# Reading an antibody interface through its substitutions

The starting design was an antibody Fv modelled against a bacterial DUF4160 domain-containing protein.

Target sequence: MPVLARFYGMVVKMYLQGKEHGMAHIHVIYGECAGVIDVKTGQMLEGDLPAKALTMVREWTAANRDALLEMWETQSFRQLLPLE

Starting design: VH: EVQLVQSGAEVKKPGESLKISCKGSGYTFTDYFIGWVRQMPGKGLEWMGIIFLIESETRYSPSFQGQVTISADKSITTAYLQWSSLKASDTAMYYCARSGYDGDDYHGHWGQGTLVTVSS VL: DIVMTQTPLSSPVTLGQPASISCRSSQSLLLLGGPPLFYWLQQRPGQPPRLLIYEASSRASGVPDRFSGSGAGTDFTLKISRVEAEDVGVYYCMQSRQRPSTFGGGTKVEIK

This is the structural model for those sequences.
Amino acid sequence: MPVLARFYGMVVKMYLQGKEHGMAHIHVIYGECAGVIDVKTGQMLEGDLPAKALTMVREWTAANRDALLEMWETQSFRQLLPLE
Amino acid sequence: EVQLVQSGAEVKKPGESLKISCKGSGYTFTDYFIGWVRQMPGKGLEWMGIIFLIESETRYSPSFQGQVTISADKSITTAYLQWSSLKASDTAMYYCARSGYDGDDYHGHWGQGTLVTVSS
Amino acid sequence: DIVMTQTPLSSPVTLGQPASISCRSSQSLLLLGGPPLFYWLQQRPGQPPRLLIYEASSRASGVPDRFSGSGAGTDFTLKISRVEAEDVGVYYCMQSRQRPSTFGGGTKVEIK
Repeated sequence: MPVLARFYGMVVKMYLQGKEHGMAHIHVIYGECAGVIDVKTGQMLEGDLPAKALTMVREWTAANRDALLEMWETQSFRQLLPLE
Repeated sequence: EVQLVQSGAEVKKPGESLKISCKGSGYTFTDYFIGWVRQMPGKGLEWMGIIFLIESETRYSPSFQGQVTISADKSITTAYLQWSSLKASDTAMYYCARSGYDGDDYHGHWGQGTLVTVSS
Repeated sequence: DIVMTQTPLSSPVTLGQPASISCRSSQSLLLLGGPPLFYWLQQRPGQPPRLLIYEASSRASGVPDRFSGSGAGTDFTLKISRVEAEDVGVYYCMQSRQRPSTFGGGTKVEIK
């Protein structure tokens, strides 16, 4: 169940990491745009998102940072509340 | 239920303007995107562009930049595709589509198509 | 632009037999830490396109399990384990890894 939240046309996902020991990251799908966001910094690591979408995702990520880091460390995912 | 209902078929002459529509219903319109796809007779599919409804920002595929206008009216949950001056080469089927790139819960939704015929 | 090359152009199949369609992208469709941004669409005669497979191998809701997708990087395959009459149509691959999104040329599946 990799979808963590949906809001304002965005879908936020976290994927199982079979051998991953790198930085915690989420994937954001927004129409035909996709980006990978560093959970700790909110920085886009790869991809392309419209500026307003990136701002919303960074706000949501900051509000949910502790939960996202927990899920990354445990590799056990749950849905989170959308951005309001 | 989610529906995308497009305006009816059009028969036009070169040089005329045209605006076709795609009305969404059964969902929160601004939570999704509307893209337009061209299918020329006997040919495959081509993305023309998408409109980001929250931002009212449009992004065009390069070959369609400057050739068409994509717009929306959020108050009536309708997206538009518009030509200022049609060419015979604009003869095609045009589809609107709600985003098709989502994960586990995604359902692709397409309009029924609008056939545009441009001939002198 | 990423070029998507489909083979075969046409795939006539006996009812109840398998079909296999290939698509090759000119560049890798992987995005860091995730599956390929690769999709299969079905267009039945006289109908709009329909999403079958997303992320190369995940079936869209309501798609029968006789459809399966596989592949990573640049080489992708759609398989229909037992072709039914309703499977007639044109199948398109598509990528969303790099703008603009692009389609393959299509593969027509028909009953012989």

All structures and outcomes were computed, with each substitution judged from a predicted interface rather than a measurement. Numbering is sequential along each chain, not by an antibody scheme. Binder residues are marked heavy or light, and all others are the target's.

In the starting pose, heavy Phe52 lay against target Tyr30, Cys33 and Pro50, while residues from both chains gathered around Glu32 in a target loop. Light Leu31 covered His27, Ala34, Val36 and Glu46, and light Leu32 made backbone hydrogen bonds to His27 and Glu46. Salt bridges joined light Arg97 to Glu46, light Glu55 to Lys13, and heavy Arg59 to Asp48.

## Trial 1: heavy F33W + heavy G103N + light G34V

This variant was predicted to bind less strongly than the start. Heavy Trp33 added target Tyr30 to the existing Gly31 contact, and heavy Asn103 grazed Arg6. Light Val34 pressed against Tyr15 and His27, but neighbouring backbone hydrogen bonds to His27 and Gln17 disappeared. The extra packing may not have repaid that loss.

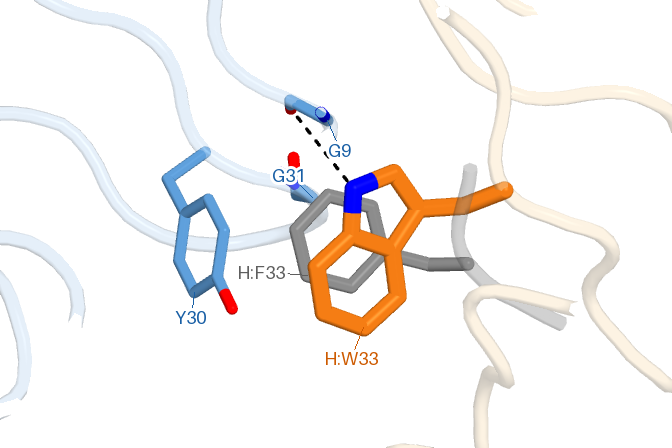
Heavy F33W beside target Gly9, Tyr30 and Gly31, with the old side chain gray, the new one orange and target residues blue. In every panel, a dashed line is a polar contact in that particular model; a bond that most other predictions lack is treated as absent in the text.

## Trial 2: heavy F33M

With heavy F33M, the target was predicted to be held about equally tightly. Methionine kept the contact with Gly31 and also reached Tyr30, suggesting that a flexible hydrophobic chain could stand in for this CDR-H1 ring. The start remained the running best.

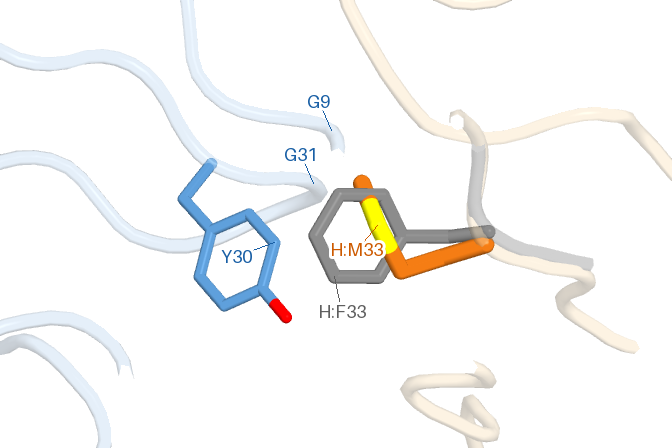
Heavy F33M beside target Gly9, Tyr30 and Gly31.

## Trial 3: heavy D31N + heavy F52Y

Set against the running best, this pair was modelled as a roughly equivalent binder and was not kept. Heavy Tyr52 met the same Tyr30, Cys33 and Pro50 as phenylalanine, so its hydroxyl seemed tolerated. Heavy Asn31 only brushed Gly9, losing the backbone hydrogen bond there.

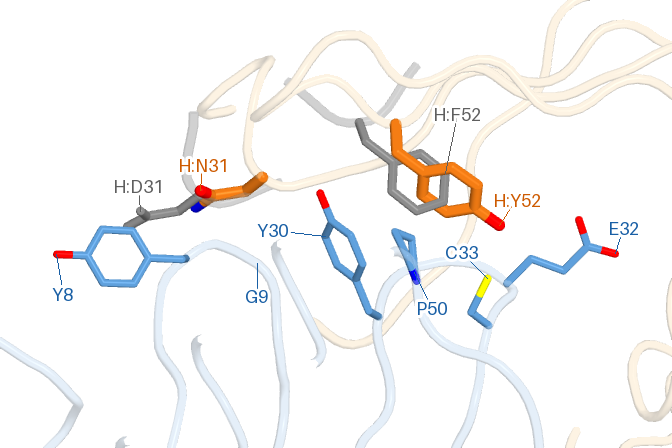
Heavy D31N + F52Y with target residues including Gly9, Tyr30, Cys33 and Pro50.

## Trial 4: heavy I54Y

Heavy I54Y outperformed the running best in the predictions and replaced it. Isoleucine in CDR-H2 had rested on target Tyr8, whereas tyrosine found no steady partner. Heavy Phe52 moved from Cys33 and Pro50 to Tyr8 and Gly9, and heavy Tyr32 met Arg6. The new side chain's own contacts did not explain the gain, which may have been indirect.

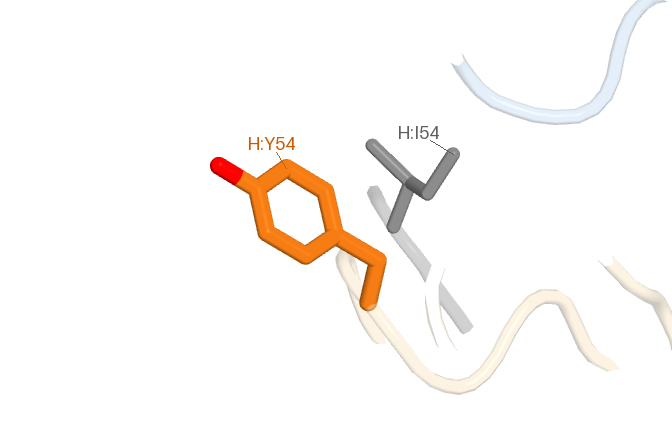
Heavy I54Y, with the old binder laid onto the new pose and no target residue close enough to draw.

## Trial 5: heavy D105K

Predicted affinity diminished with heavy D105K. Neither aspartate nor lysine at this CDR-H3 position touched the target steadily. Elsewhere, heavy Phe33 lost Tyr30, and heavy Phe52 lost Tyr8 and Gly9. Reversing the charge may have disturbed neighbouring loops, but no direct contact accounted for the result.

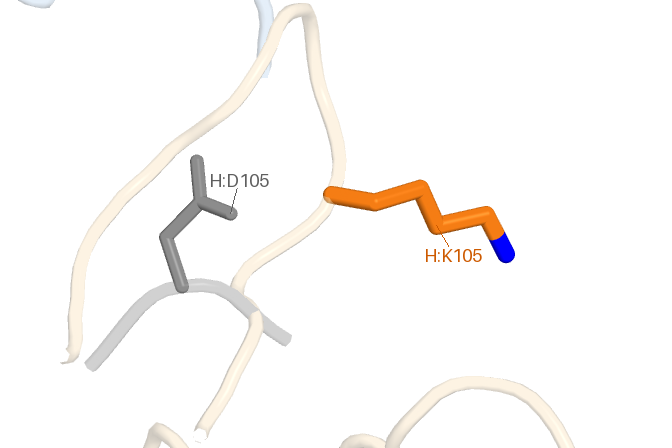
Heavy D105K, with the old binder laid onto the new pose and no target residue near enough to show.

## Trial 6: heavy E55Q + light L32I + light G33T

The computed binding outlook for this set was strongly negative. Neutral heavy Gln55 traded the salt bridge with Lys52 for contacts with Tyr30 and Met56. Light Ile32 lost the backbone hydrogen bond to His27, and light Thr33 the one to Gln17. Both branch near the backbone and may have strained CDR-L1, although their effect could not be separated from the lost charge.

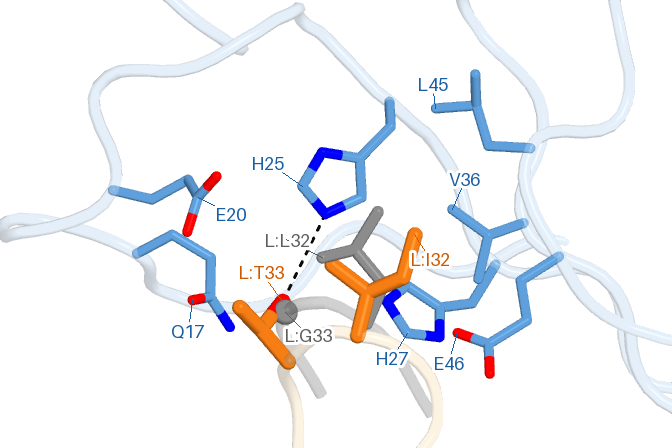
Light L32I + G33T with target residues including Gln17, His27, Val36 and Glu46.

## Trial 7: heavy Y101S + light L31Y

This variant was expected to bind far less strongly. Heavy Tyr101 had lain against Lys13, and light Leu31 against His27, Ala34, Gly35, Val36 and Glu46. The variant could not be placed reliably on the target, so its contacts were unknown and neither substitution could be singled out.

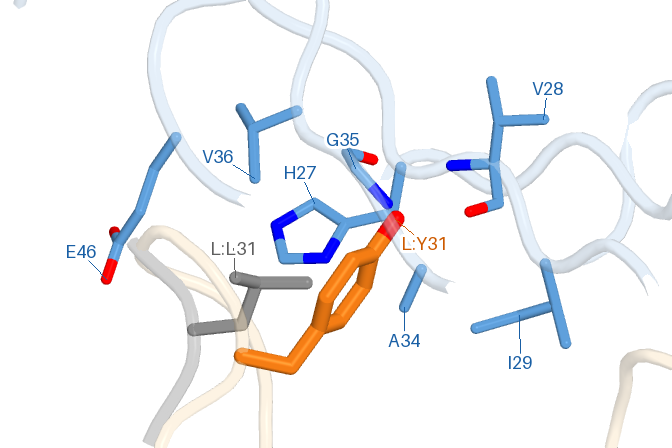
Light L31Y, laid onto the earlier design's pose, near target His27, Ala34, Val36 and Glu46.

## Trial 8: light L30S

With light L30S, the modelled hold on the target was about as tight, and the running best stood. Leucine and serine both merely skimmed Glu46, consistent with a peripheral position. Light Leu31 lost contact with His27 and Gly35 at no evident cost.

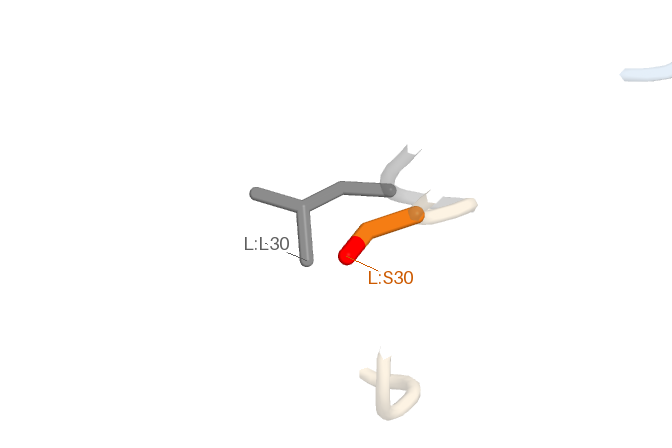
Light L30S, with no target residue close enough to draw.

## Trial 9: heavy F52Y + light L31F + light L32F

Against the running best, this variant was a far weaker predicted binder. Light Phe31 exchanged His27 for Gly47, while light Phe32 kept its backbone bonds and added His25. Heavy Tyr52 retained only Tyr30, and heavy Glu55 lost its salt bridge to Lys52. Adjacent rings in CDR-L1 may have fitted poorly, though the heavy substitution could also have contributed.

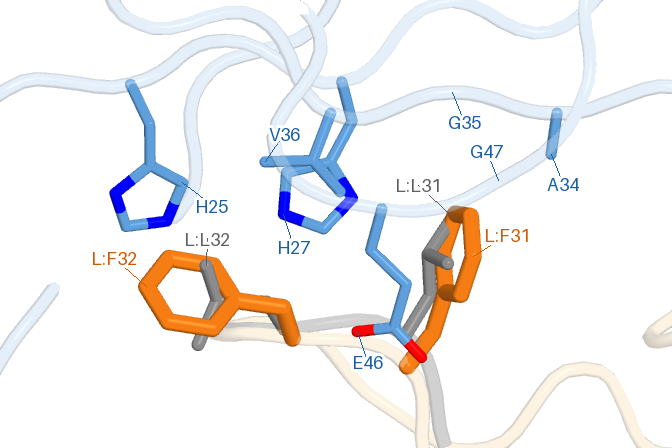
Light L31F + L32F with target residues including His25, His27, Val36 and Glu46.

## Trial 10: heavy F33S + light G34S + light S101Y

This set underperformed the running best in the predictions, and the pose shifted. Heavy Ser33 gave up Tyr30 and Gly31 and scarcely reached Glu32. Light Tyr101 lay against Glu32 without serine's hydrogen bonds, while light Ser34 made firmer contact with Tyr15 and His27. The new packing apparently did not offset the losses.

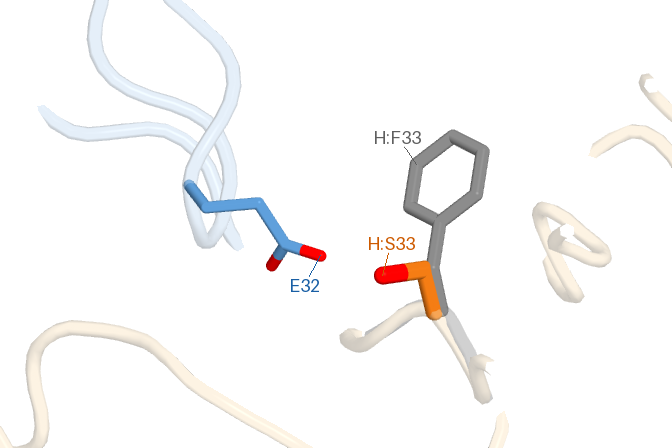
Heavy F33S near target Glu32, with the old binder laid onto the new pose.

## Trial 11: heavy E55D + light L30S

Predicted affinity improved with this pair, which became the running best. Heavy Asp55 kept the salt bridge to Lys52 on a target helix, light Ser30 still only skimmed Glu46, and light Leu32 gained a backbone hydrogen bond to His25. Since light L30S alone had been neutral, heavy E55D probably made the difference, alone or in combination. Aspartate offers the same charge with less flexibility to lose on binding.

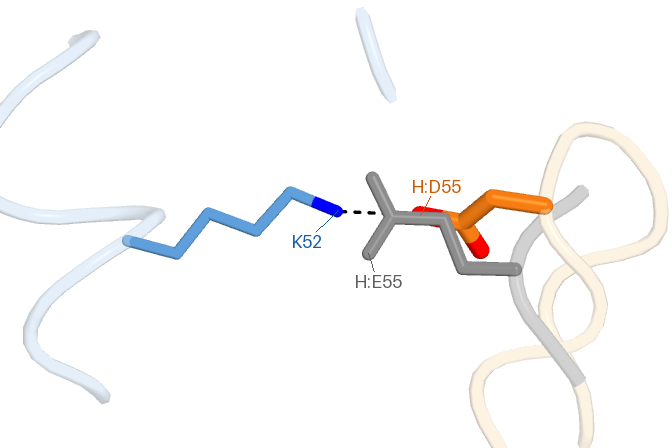
Heavy E55D beside target Lys52.

## Trial 12: light L37E + light R97H

The binding outlook for this pair was predicted to be much poorer. Light His97, shorter than arginine and usually uncharged, lost the salt bridge to Glu46. Light Leu37 had grazed Ala34, whereas glutamate brought a charge near hydrophobic Ile29. Either change could have been costly.

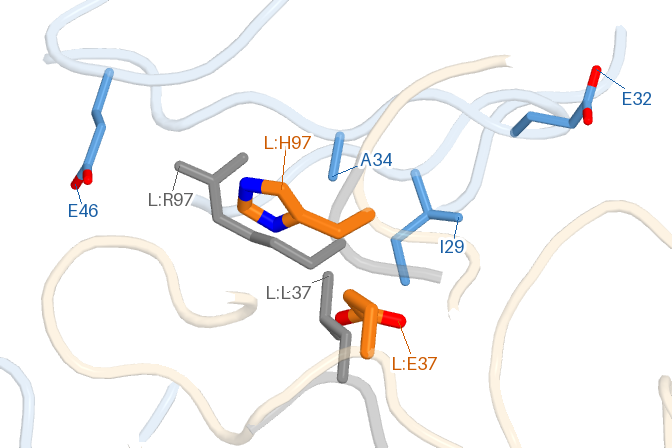
Light L37E + R97H with target Ile29, Glu32, Ala34 and Glu46.

## Trial 13: heavy Y101F

The heavy Y101F variant was predicted to bind about as strongly and was not carried forward. Tyrosine had only brushed Ile29, and phenylalanine had no steady contact, so the hydroxyl seemed dispensable in this pose. Neighbouring heavy Asp102 exchanged a salt bridge with Arg6 for contact with Ile29.

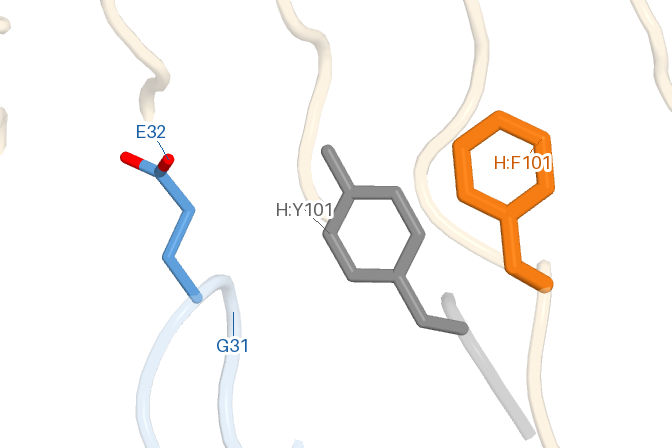
Heavy Y101F with target Gly31 and Glu32.

## Trial 14: heavy F33W + light G34F

With this pair, the target was expected to be held far more weakly. Heavy Trp33 kept Tyr30 and Gly31 and hydrogen-bonded to the Gly9 backbone. Light Phe34 spread over His27, Ile29, Ala34 and Val36, where glycine had made little contact, but light Leu32 lost its bond to His25. As in trial 1, enlarging both positions added packing while a CDR-L1 backbone bond gave way, suggesting crowding.

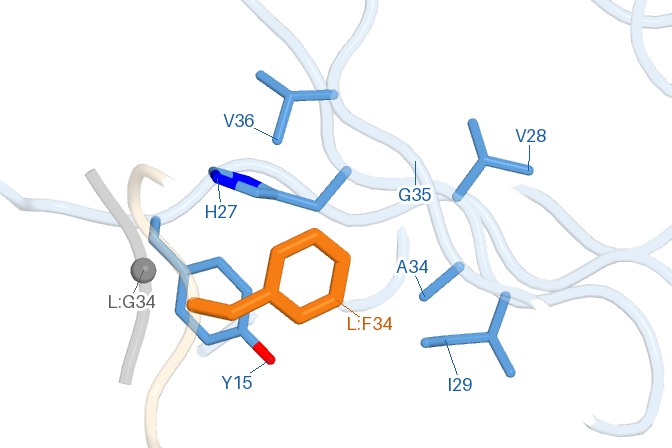
Light G34F with target residues including His27, Ile29, Ala34 and Val36.

## Trial 15: light L31F

Set against the running best, light L31F was a weaker modelled binder. The ring kept leucine's partners Ala34, Val36 and Glu46 and added His27 and Gly35, yet light Leu32 lost its backbone bond to His25. Leucine probably fitted these target strands better than the larger, flatter side chain.

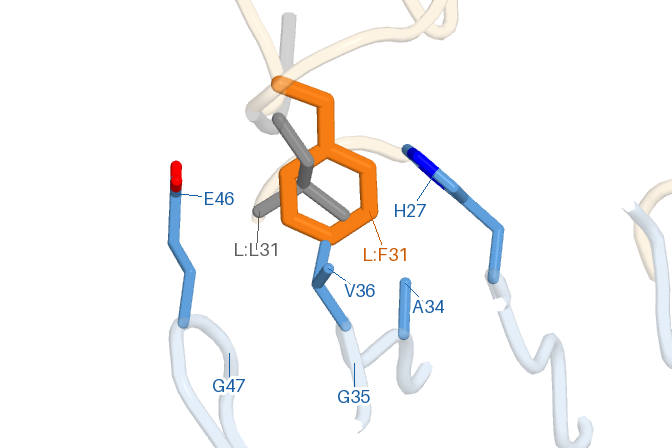
Light L31F with target residues including His27, Ala34, Gly35, Val36 and Glu46.

## Trial 16: heavy F33S + heavy Y54I + light S101Y

This set outperformed the running best in the predictions and took its place. In a shifted pose, heavy Ser33 replaced packing around Tyr30 with a hydrogen bond to Glu32, while light Tyr101 exchanged a backbone bond to Glu32 for packing against it. Where tyrosine had touched Tyr8, the restored heavy Ile54 nestled among Tyr30, Pro50, Lys52 and Ala53 and made a backbone bond to Tyr30.

Heavy F33S + light S101Y had also appeared in trial 10, with different residues at heavy 54 and 55 and light 30 and 34. Their value therefore seemed to depend on their surroundings.

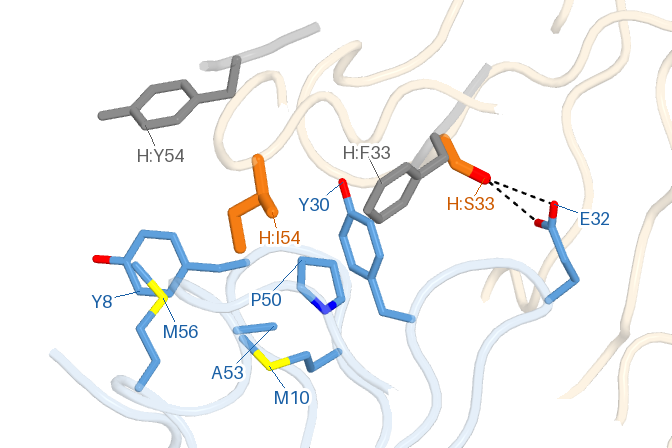
Heavy F33S + Y54I near target Tyr30, Glu32, Pro50 and Ala53, with the old binder laid onto the new pose.

## Trial 17: heavy I50R

Predicted affinity fell sharply with heavy I50R. Isoleucine had hardly touched Glu32, and arginine formed a salt bridge with it. However, heavy Thr30 lost its hydrogen bond to Tyr30, and heavy Asp31 let go of Gly9. Accommodating a long, charged side chain may have displaced CDR-H1, costing more than the bridge returned.

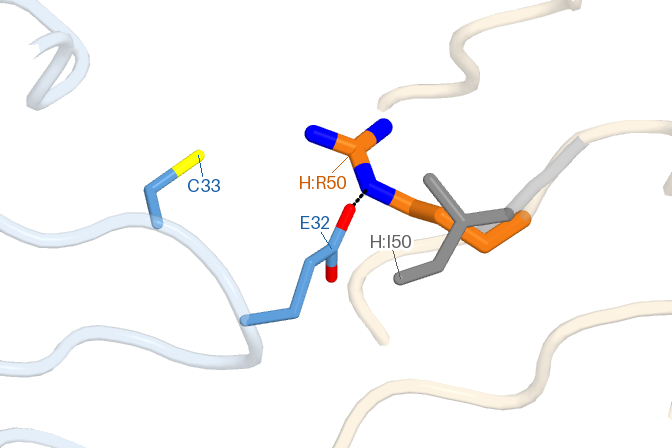
Heavy I50R near target Glu32 and Cys33, with the old binder laid onto the new pose.

## Trial 18: heavy F52I + heavy I54L

The computed binding outlook for this pair was about neutral, and it was not adopted. Heavy Ile52 kept Tyr30 and Pro50 but lost Cys33, while heavy Leu54 lost only Pro50. Nearby hydrogen bonds to the Ala51 and Lys52 backbone also disappeared. This patch seemed to accept several hydrophobic shapes.

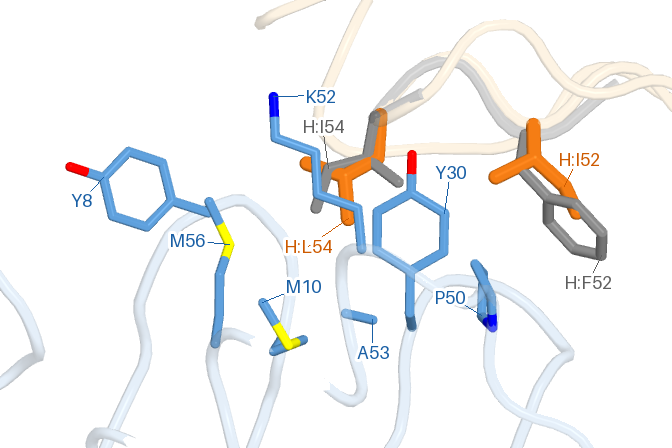
Heavy F52I + I54L with target residues including Tyr30, Pro50, Lys52 and Ala53.

## What this target wants from a binder

The best design overall came from trial 16 and was predicted to bind far better than the start. It differed by heavy F33S + E55D and light L30S + S101Y.

Final design: VH: EVQLVQSGAEVKKPGESLKISCKGSGYTFTDYSIGWVRQMPGKGLEWMGIIFLIDSETRYSPSFQGQVTISADKSITTAYLQWSSLKASDTAMYYCARSGYDGDDYHGHWGQGTLVTVSS VL: DIVMTQTPLSSPVTLGQPASISCRSSQSLSLLGGPPLFYWLQQRPGQPPRLLIYEASSRASGVPDRFSGSGAGTDFTLKISRVEAEDVGVYYCMQSRQRPYTFGGGTKVEIK

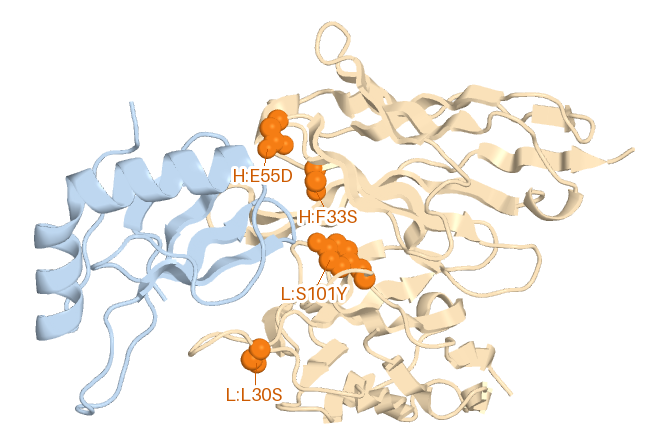
The final complex, with the target pale blue, the binder pale orange and side chains that differ from the start as orange spheres.

On the light chain, the predictions favored leucines at 31 and 32, covering the strand surface around target Val36 with backbone bonds to His27 and Glu46 intact. They also favored keeping light Gly33, light Gly34 and the light Arg97 bridge to Glu46, although of these positions only light 31 was changed in isolation.

On the heavy chain, they favored hydrophobic residues at 52 and 54 against target Tyr30 and Pro50, and a short acidic residue at 55 near Lys52. Target Glu32 was best served by a small hydrogen-bond donor at heavy 33 and an aromatic ring at light 101, as a combination with heavy Ile54.

The predictions disfavored an aromatic ring at light 31, arginine at heavy 50, lysine at heavy 105, and sets that added bulk to CDR-L1. Extra contacts were a poor guide by themselves, as several variants gained them while losing backbone hydrogen bonds and fared worse.